Antibody side chains against a DUF4242 domain

How does an antibody hold a surface where a helix lies beside a strand, and greasy side chains mingle with polar ones and exposed backbone? Covering nonpolar atoms releases water, but covering a polar group costs energy unless it finds a new partner. This is the problem posed by our target, a DUF4242 domain-containing protein from a Bacteroidota bacterium. All structures and binding effects here come from computation, and none was measured in a laboratory.

Target sequence: MLVIAQHTKITDPQAFWAKAQSVIGATPAGTSVLSVFPSQDGKTGTCIWEAQSADQLQQFLDEASEGLATNFCYEVNEAAGIGLPERKKEAALN

Starting antibody Fv: VH: EVQLLESGGGLVRPGGSLRLSCAASEFTLSRSLLVWVRQAPGKGLEWVSAILFGDLVIYYADSVKSRFTISRDNSKNTLYLQMNSLRAEDTAVYYCARFPLLAAEKDDLWGRGTLVTVSS VL: QSVLTQPPSVSAAPGQKVAVSCSGSSSKVGKARISWYQQLPGTAPKLLIYDNSNRASGIPDRFSGSKSGTSATLGITGLQTGDEADYYCGTLVIIENANVFGGGTRLTVL

Folding the sequences together gives this model.
């Protein structure tokens, strides 16, 4: 499902976004990032994930971020969504 | 076509400097995980530097820290590697590459490489 | 020092199969997504496998990838002389003090 992750209270943007890069490269099965939107100063950010649930993603990000940000995750109402990112499932038909 | 093209390699003496360029075609460079990778003659691949999330995140390998600087010019859609205080062990083919980071990005992209030779 | 270790060489006859191993030295590698690259002589590397097991565009199904814990494997079946190349595993987890690529494995087709 699509899950929004909001990151706030980032006091060390370089440390947080470096951690985010490592996390993106090391996600659990069925969990992947679709969009990454850091703020201009890097002190907040919003990301869109494919995940099993908002609660699962919340727990994963809270553990992975180790206090570098405050995270808030919620499930997207996809039927009401506009501008949803492409999913990674239809890549190739031979 | 979507491609990366390196330039600026050549022969330089130890202690000298070179600036490598990597021009991107048909995609926006600033929104990608961009990496410089080098390969010394007869050796394996070695990552050198990376830039991500604009320039919020910059990495350097320990072997090049303080001597090399990665940067980009968004108006020219070009990635740079400034190499100072060059040493013989910096002799290598230097590739720029875009690595997939997001789920919609399926393939990496590599340039052809540019040769840097550091020799007396 | 790479966080990923590969054997320096493997060989097999045309038509046979071979496996190339990639072993992680850090517990962080257990969560990392592993990619595999082919480098033919005199060329830039080319992506074969990403996300542990997915083939890149245009890669035939005789190339396969798998991962268990901190160990990953590239499998190649139906070997052809054109498969003779260097093969690298790599990861997106960048560790400043370590190379994100394995040391490479030279495949010889005899």
């Amino acid at each position: 499902m699509l899950v929004i992750a909001q990151h706030t209270k980032i006091t060390d943007p370089q440390a947080f976004w470096a951690k985010a890069q490592s996390v993106i490269g090391a996600t659990p099965a069925g969990t992947s990032v679709l969009s990454v939107f850091p703020s201009q100063d890097g002190k907040t950010g919003t990301c869109i994930w494919e995940a099993q649930s908002a609660d699962q993603l919340q727990q994963f990000l809270d553990e992975a971020s180790e206090g570098l940000a405050t995270n808030f995750c919620y499930e997207v109402n996809e039927a009401a969504g506009i501008g949803l990112p492409e999913r990674k499932k239809e890549a190739a038909l031979n | 076509e979507v491609q990366l093209l390196e330039s600026g390699g050549g022969l330089v003496r130890p202690g000298g400097s070179l600036r490598l360029s990597c021009a991107a075609s048909e995609f926006t460079l600033s929104r990608s995980l961009l990496v410089w990778v080098r390969q010394a003659p007869g050796k394996g691949l070695e990552w050198v530097s990376a830039i991500l999330f604009g320039d919020l995140v910059i990495y350097y390998a320990d072997s090049v820290k303080s001597r090399f600087t990665i940067s980009r010019d968004n108006s020219k859609n070009t990635l740079y590697l400034q190499m100072n205080s060059l040493r013989a062990e910096d002799t290598a083919v230097y590739y720029c590459a875009r690595f997939p980071l997001l789920a919609a990005e399926k393939d990496d992209l590599w340039g052809r490489g540019t040769l840097v030779t550091v020799s007396s | 020092q790479s966080v990923l270790t590969q054997p320096p060489s493997v060989s097999a006859a045309p038509g046979q199969k071979v496996a190339v191993s990639c072993s992680g030295s850090s517990s962080k590698v257990g969560k990392a997504r592993i990619s595999w690259y082919q480098q033919l002589p005199g060329t830039a590397p080319k992506l074969l496998i990403y996300d542990n097991s997915n083939r890149a565009s245009g890669i035939p199904d005789r190339f396969s990838g798998s991962k268990s814990g901190t160990s990953a494997t590239l499998g190649i079946t139906g070997l052809q002389t054109g498969d003779e190349a260097d093969y690298y595993c790599g990861t997106l987890v960048i560790i400043e003090n370590a190379n994100v690529f394995g040391g490479g494995t030279r495949l010889t087709v005899l």

Antibody residues are marked HC for heavy chain or LC for light chain and numbered sequentially along each. Unmarked residues belong to the target. At the start, CDR-H2 lies against the helix around Trp17 and Gln21, CDR-H3 reaches the strand at Val33, and CDR-L1 meets the helix's end at Gly25. Each variant is made from the best design so far and compared with it.

1. What happens when CDR-L3 turns more polar, with LC Leu92Ser and LC Ile94Asn? Predicted affinity is about the same. LC Asn94 hydrogen-bonds to Ser22, while position 92 loses its backbone bond to Gln21. The pose shifts, forming backbone bonds elsewhere but breaking the hydrogen bonds of HC Tyr59 and HC Ala103. Gains and losses seem to cancel, and the starting design stays.

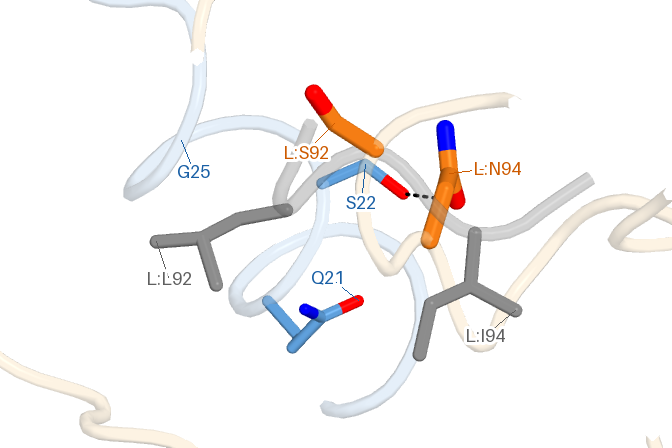
LC Leu92Ser and LC Ile94Asn near Gln21, Ser22 and Gly25, with old side chains gray, new ones orange and target residues blue. Only one of the repeated predictions is pictured each time, with dashes for its possible hydrogen bonds; the text counts only contacts that most of the models share.

2. How do LC Lys31Asn and LC Arg33Lys fare in CDR-L1? By the model, the variant is about as likely to bind, and it is not kept. LC Asn31 rests on Ala26 as lysine did. LC Lys33 preserves arginine's bonds to Gly25 and Thr27, packs on Gly25 and adds a bond to the Ile24 backbone, without evident net benefit.

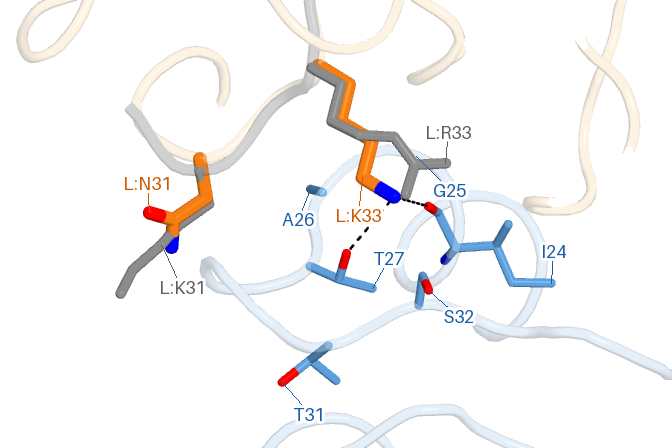
LC Lys31Asn and LC Arg33Lys beside the stretch from Ile24 to Thr27.

3. What about the hydrophobic swaps HC Leu52Phe and HC Leu101Ile? The pair is computed to be neutral and is set aside. HC Phe52 covers Ala18 as well as Gln21, and HC Ile101 still touches Ile24. HC Tyr59 loses its hydrogen bonds to Ala18 and Gln21, perhaps offsetting the extra packing and a new bond from the HC Ile58 backbone to Gln14.

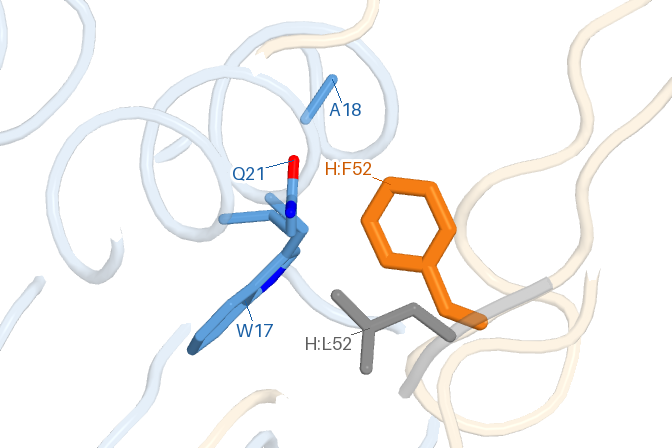
HC Leu52Phe with Trp17, Ala18 and Gln21.

4. What do HC Phe53Val and HC Val57Lys do in CDR-H2? Predicted affinity decreases sharply, and the variant is dropped. The model cannot place it reliably, so only the old contacts can guide us: HC Phe53 lay against Trp17 and Val36, and HC Val57 against Trp17 and Ala18. Removing a ring and bringing a charge to this nonpolar patch could each do harm.

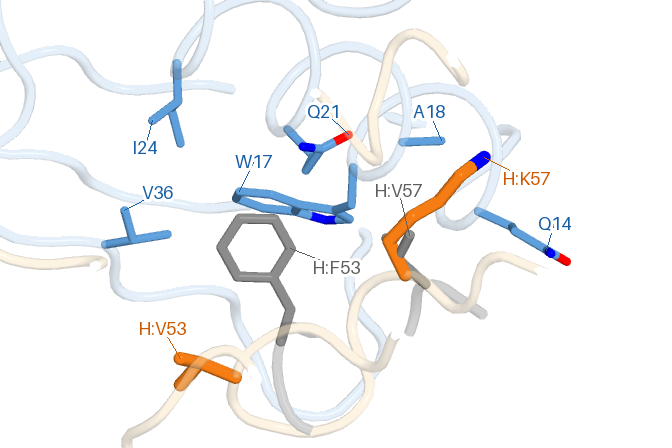
HC Phe53Val and HC Val57Lys laid onto the earlier design's pose, near Trp17, Ala18 and Val36.

5. Suppose HC Ala103Tyr accompanies LC Arg33Lys: what then? Predicted affinity hardly moves, so neither mutation is kept. The tyrosine spreads over Ser32, Leu34 and Lys88, but alanine's backbone bond with Val33 disappears, apparently an even trade. LC Lys33 again bonds to the Ile24 backbone.

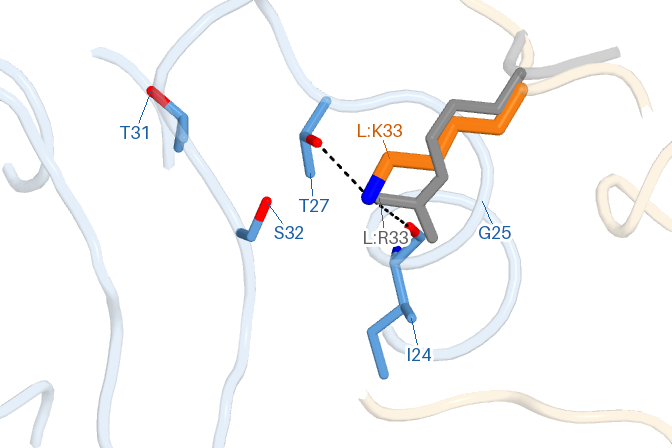
LC Arg33Lys with Ile24, Gly25 and Thr27.

6. And what of HC Ala103Leu with LC Lys31Arg? This variant is no more or less likely to bind, by the model, and the starting design remains. HC Leu103 keeps the contact with Lys88 but also gives up the Val33 bond, while LC Arg31 still lies on Ala26. Extra bulk at HC 103 shows no advantage in either pairing.

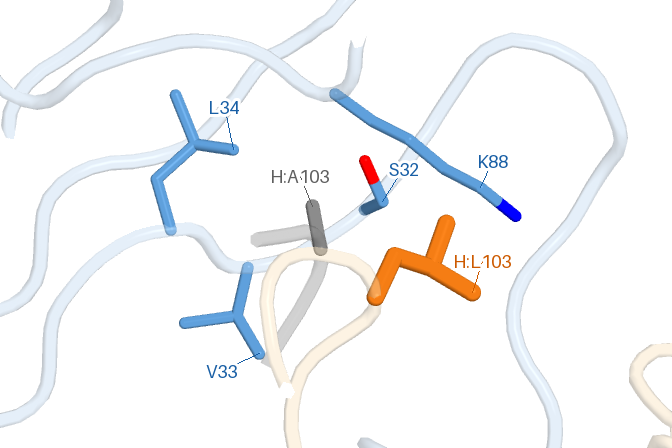
HC Ala103Leu beside Ser32, Val33, Leu34 and Lys88.

7. Where do HC Phe53Ile and LC Val93Asn lead? Together they are computed to be unfavorable and are discarded. HC Ile53 still touches Trp17 but exchanges Val36 for Pro38, and HC Tyr59 loses its bond to Gln21. LC 93 only grazes the target with either residue. A branched chain may fill the space between helix and strand less well than a flat ring, although the asparagine could contribute too.

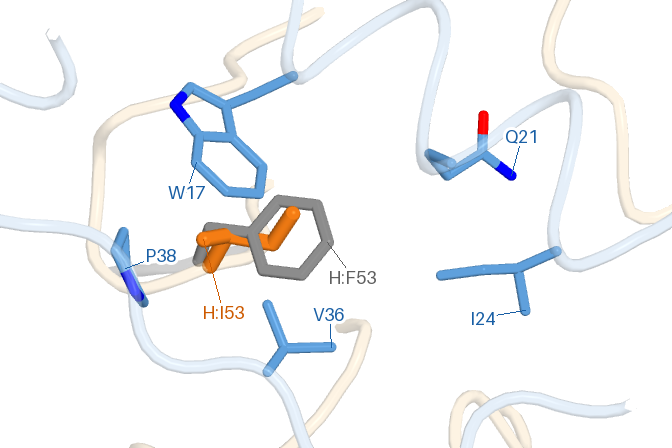
HC Phe53Ile among Trp17, Gln21, Ile24, Val36 and Pro38.

8. What follows from LC Asp51Ser and LC Ile94Val? Predicted affinity is essentially unchanged, and the variant is not adopted. Serine gives up aspartate's salt bridge to Lys88, and LC Val94 brushes Gln21 as isoleucine did. The bridge may be worth little because water solvates the separated charges nearly as well.

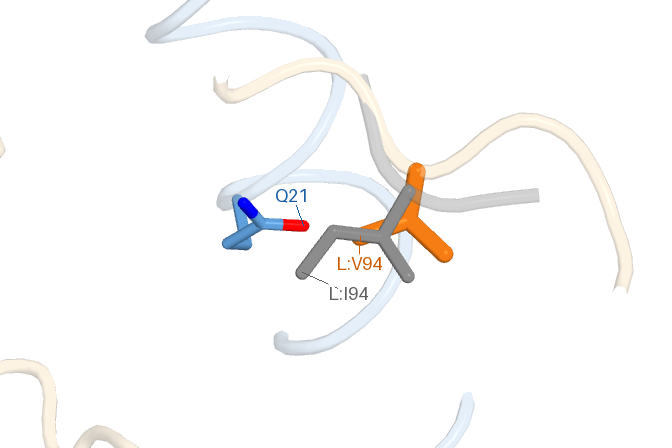
LC Ile94Val next to Gln21.

9. How does the site take HC Leu102Asn and LC Leu92Met? The model finds this variant less likely to bind, so it is left behind. HC Leu102 only skimmed Val33, Leu34 and Val36, whereas asparagine packs on Leu34 and bonds to its backbone. LC Met92 retains the backbone bond to Gln21. The contacts do not explain the decline, though stripping water from an amide beside this greasy strand may be costly.

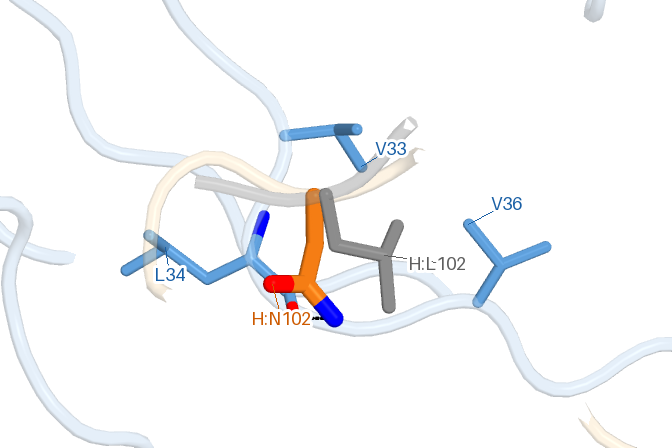
HC Leu102Asn against Val33, Leu34 and Val36.

10. What comes of HC Leu52Asn with HC Val57Trp? Predicted affinity increases, and this becomes the best design so far. HC Asn52 hydrogen-bonds to Gln21, where leucine merely packed, and HC Trp57 covers Ala18 and Gln21, where valine touched Trp17 and Ala18. HC Phe53 now reaches Gln21 and Ile24 too, while HC Tyr59 loses its hydrogen bonds. Giving Gln21 both a polar partner and aromatic cover plausibly helps, but the credit belongs to the pair.

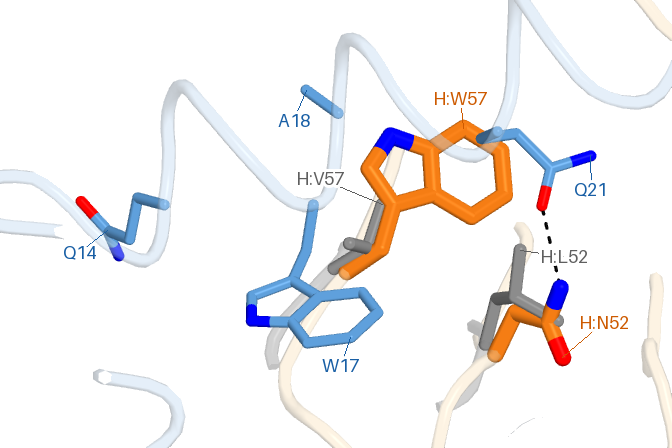
HC Leu52Asn and HC Val57Trp near Trp17, Ala18 and Gln21.

11. On this new background, what do LC Arg33Lys and LC Leu92Val bring? The variant is more likely to bind, by the model, and both mutations are carried forward. Lysine keeps arginine's contacts with Gly25 and Thr27, and valine lightly touches Gly25 as well as Gln21. Such small differences leave the gain unexplained. The same lysine appeared in two neutral variants, so its partner or the altered CDR-H2 may matter.

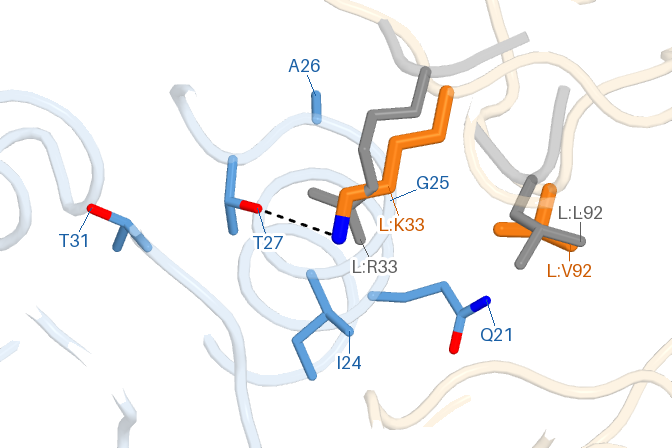
LC Arg33Lys and LC Leu92Val near Gln21, Gly25 and Thr27.

12. What if HC Phe53Tyr is combined with the reversal LC Lys33Arg? The combination is computed to be strongly unfavorable and is rejected. HC Tyr53 gains a hydrogen bond to Gln21 but loses contact with Ile24. LC Arg33 adds a bond to the Ile24 backbone, yet brings its positive charge close to Lys88. A hydroxyl in a nonpolar space, charge repulsion or both could outweigh the new bonds.

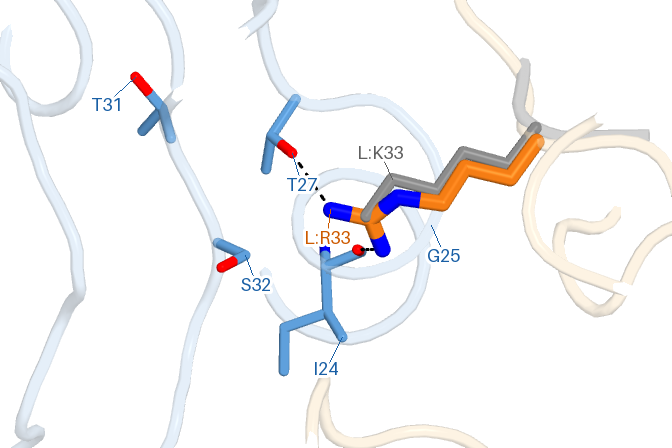
LC Lys33Arg with Ile24, Gly25, Thr27, Thr31 and Ser32.

13. How do LC Lys31Asn and LC Ala32Phe compare? Predicted affinity stays roughly level, and the best design so far stands. Both new residues settle on Ala26, which their predecessors only grazed. Ala26 offers just a methyl group, so there may be little to gain by covering it.

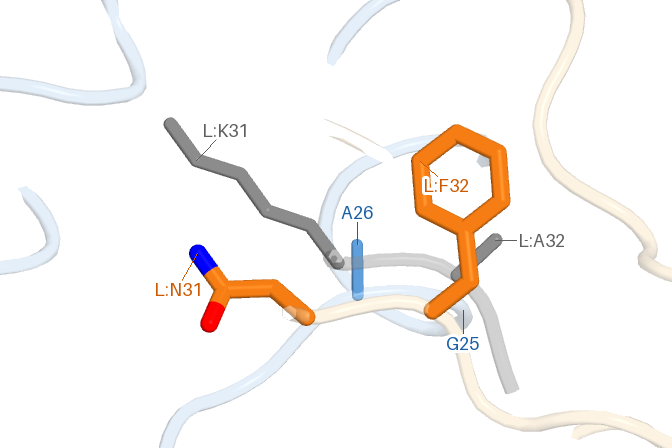
LC Lys31Asn and LC Ala32Phe beside Gly25 and Ala26.

14. What is the effect of HC Leu34Met and HC Ala104Asn? They are computed to be favorable, and both are kept. HC Asn104 hydrogen-bonds to the backbone of Glu86, a loop residue that alanine scarcely reached. HC 34, in CDR-H1, has no lasting target contact before or after. The new bond is the visible explanation, but methionine might also help through the antibody's own packing.

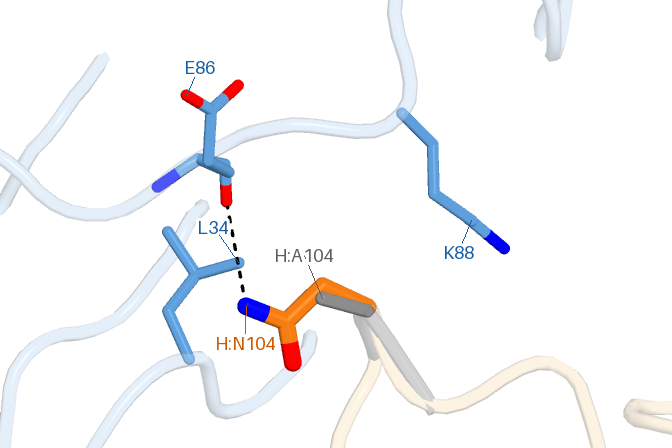
HC Ala104Asn near Leu34, Glu86 and Lys88 of the target.

15. What happens on restoring two original residues, with HC Trp57Val and LC Lys33Arg? The variant is far less likely to bind, by the model, and is abandoned. Valine returns to Trp17 and Ala18 but leaves Gln21, and HC Phe53 loses Ile24. Arginine trades a bond to the Ile24 backbone for one to the Thr31 backbone. Both reversals to arginine accompany large predicted losses, but neither is tested alone, and here the missing tryptophan could be responsible.

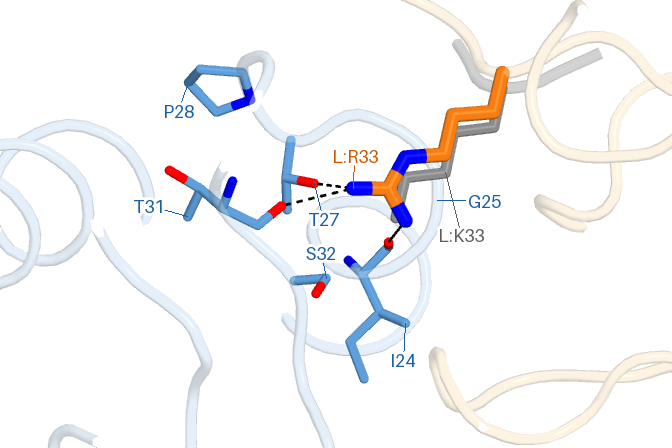
LC Lys33Arg with Ile24, Gly25, Thr27 and Thr31.

16. What do HC Leu102Glu and LC Val93Pro produce? Predicted affinity decreases greatly, and neither is retained. HC Glu102 forms a salt bridge with Lys88, but lies against nonpolar Ile24 and Val33, and the neighboring HC Ala103 loses its backbone bond to Val33. LC Pro93 gives up valine's packing on Ser22 and Gly25. Partly burying a carboxylate may cost more than the bridge repays, and proline may also distort CDR-L3.

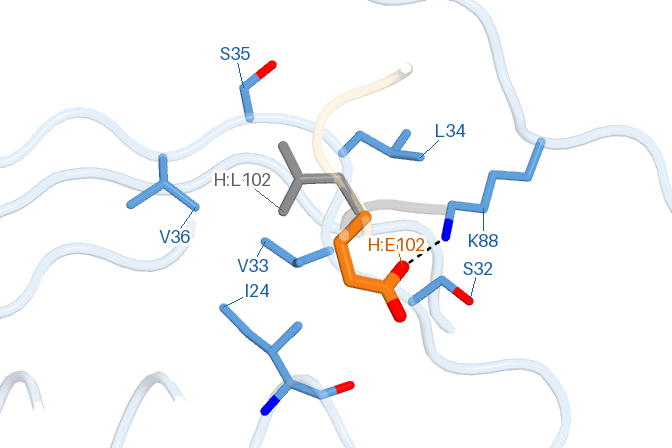
HC Leu102Glu among Ile24, Val33, Leu34 and Lys88.

The best design overall is variant 14, carrying HC Leu34Met, Leu52Asn, Val57Trp and Ala104Asn, with LC Arg33Lys and Leu92Val. Its modelled interface is confident, and its predicted affinity is far above that of the start.

Final antibody: VH: EVQLLESGGGLVRPGGSLRLSCAASEFTLSRSLMVWVRQAPGKGLEWVSAINFGDLWIYYADSVKSRFTISRDNSKNTLYLQMNSLRAEDTAVYYCARFPLLANEKDDLWGRGTLVTVSS VL: QSVLTQPPSVSAAPGQKVAVSCSGSSSKVGKAKISWYQQLPGTAPKLLIYDNSNRASGIPDRFSGSKSGTSATLGITGLQTGDEADYYCGTVVIIENANVFGGGTRLTVL

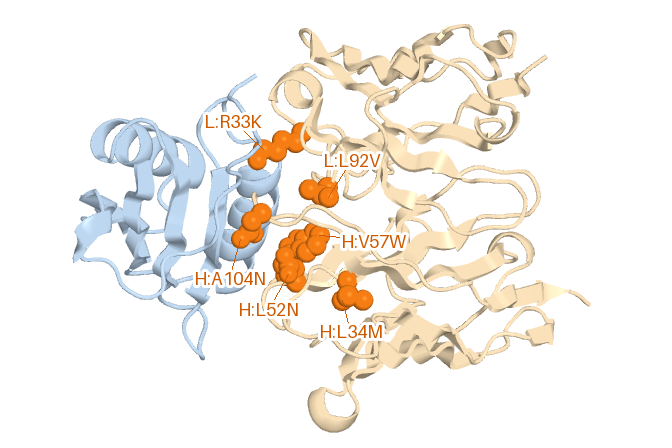
The final complex, with the target pale blue, the antibody pale orange and side chains that differ from the start as orange spheres.

So what does this target want? The predictions favor nonpolar cover between helix and strand: HC Phe53 against Trp17, Gln21, Ile24 and Val36, flanked by HC Leu56 on Trp17 and Pro38, HC Leu101 on Ile24 and HC Leu102 on Val33. Around Gln21 they favor an amide at HC 52 together with a large aromatic at HC 57. At the helix's end they favor LC Lys33, bonding to Ile24, Gly25 and Thr27, with small branched valines at LC 92 and 93. HC Ala103 and HC Asn104 bond to the target backbone at Val33 and Glu86, while the salt bridge from LC Asp51 to Lys88 appears dispensable.

Because the mutations come in pairs, the cautions are inferences. The predictions argue against replacing HC Phe53, putting polar or charged groups at HC 102, placing lysine at HC 57 or proline at LC 93, and returning to arginine at LC 33 once the other gains are in place. A new hydrogen bond or salt bridge seems to help little when it comes at the expense of nonpolar packing.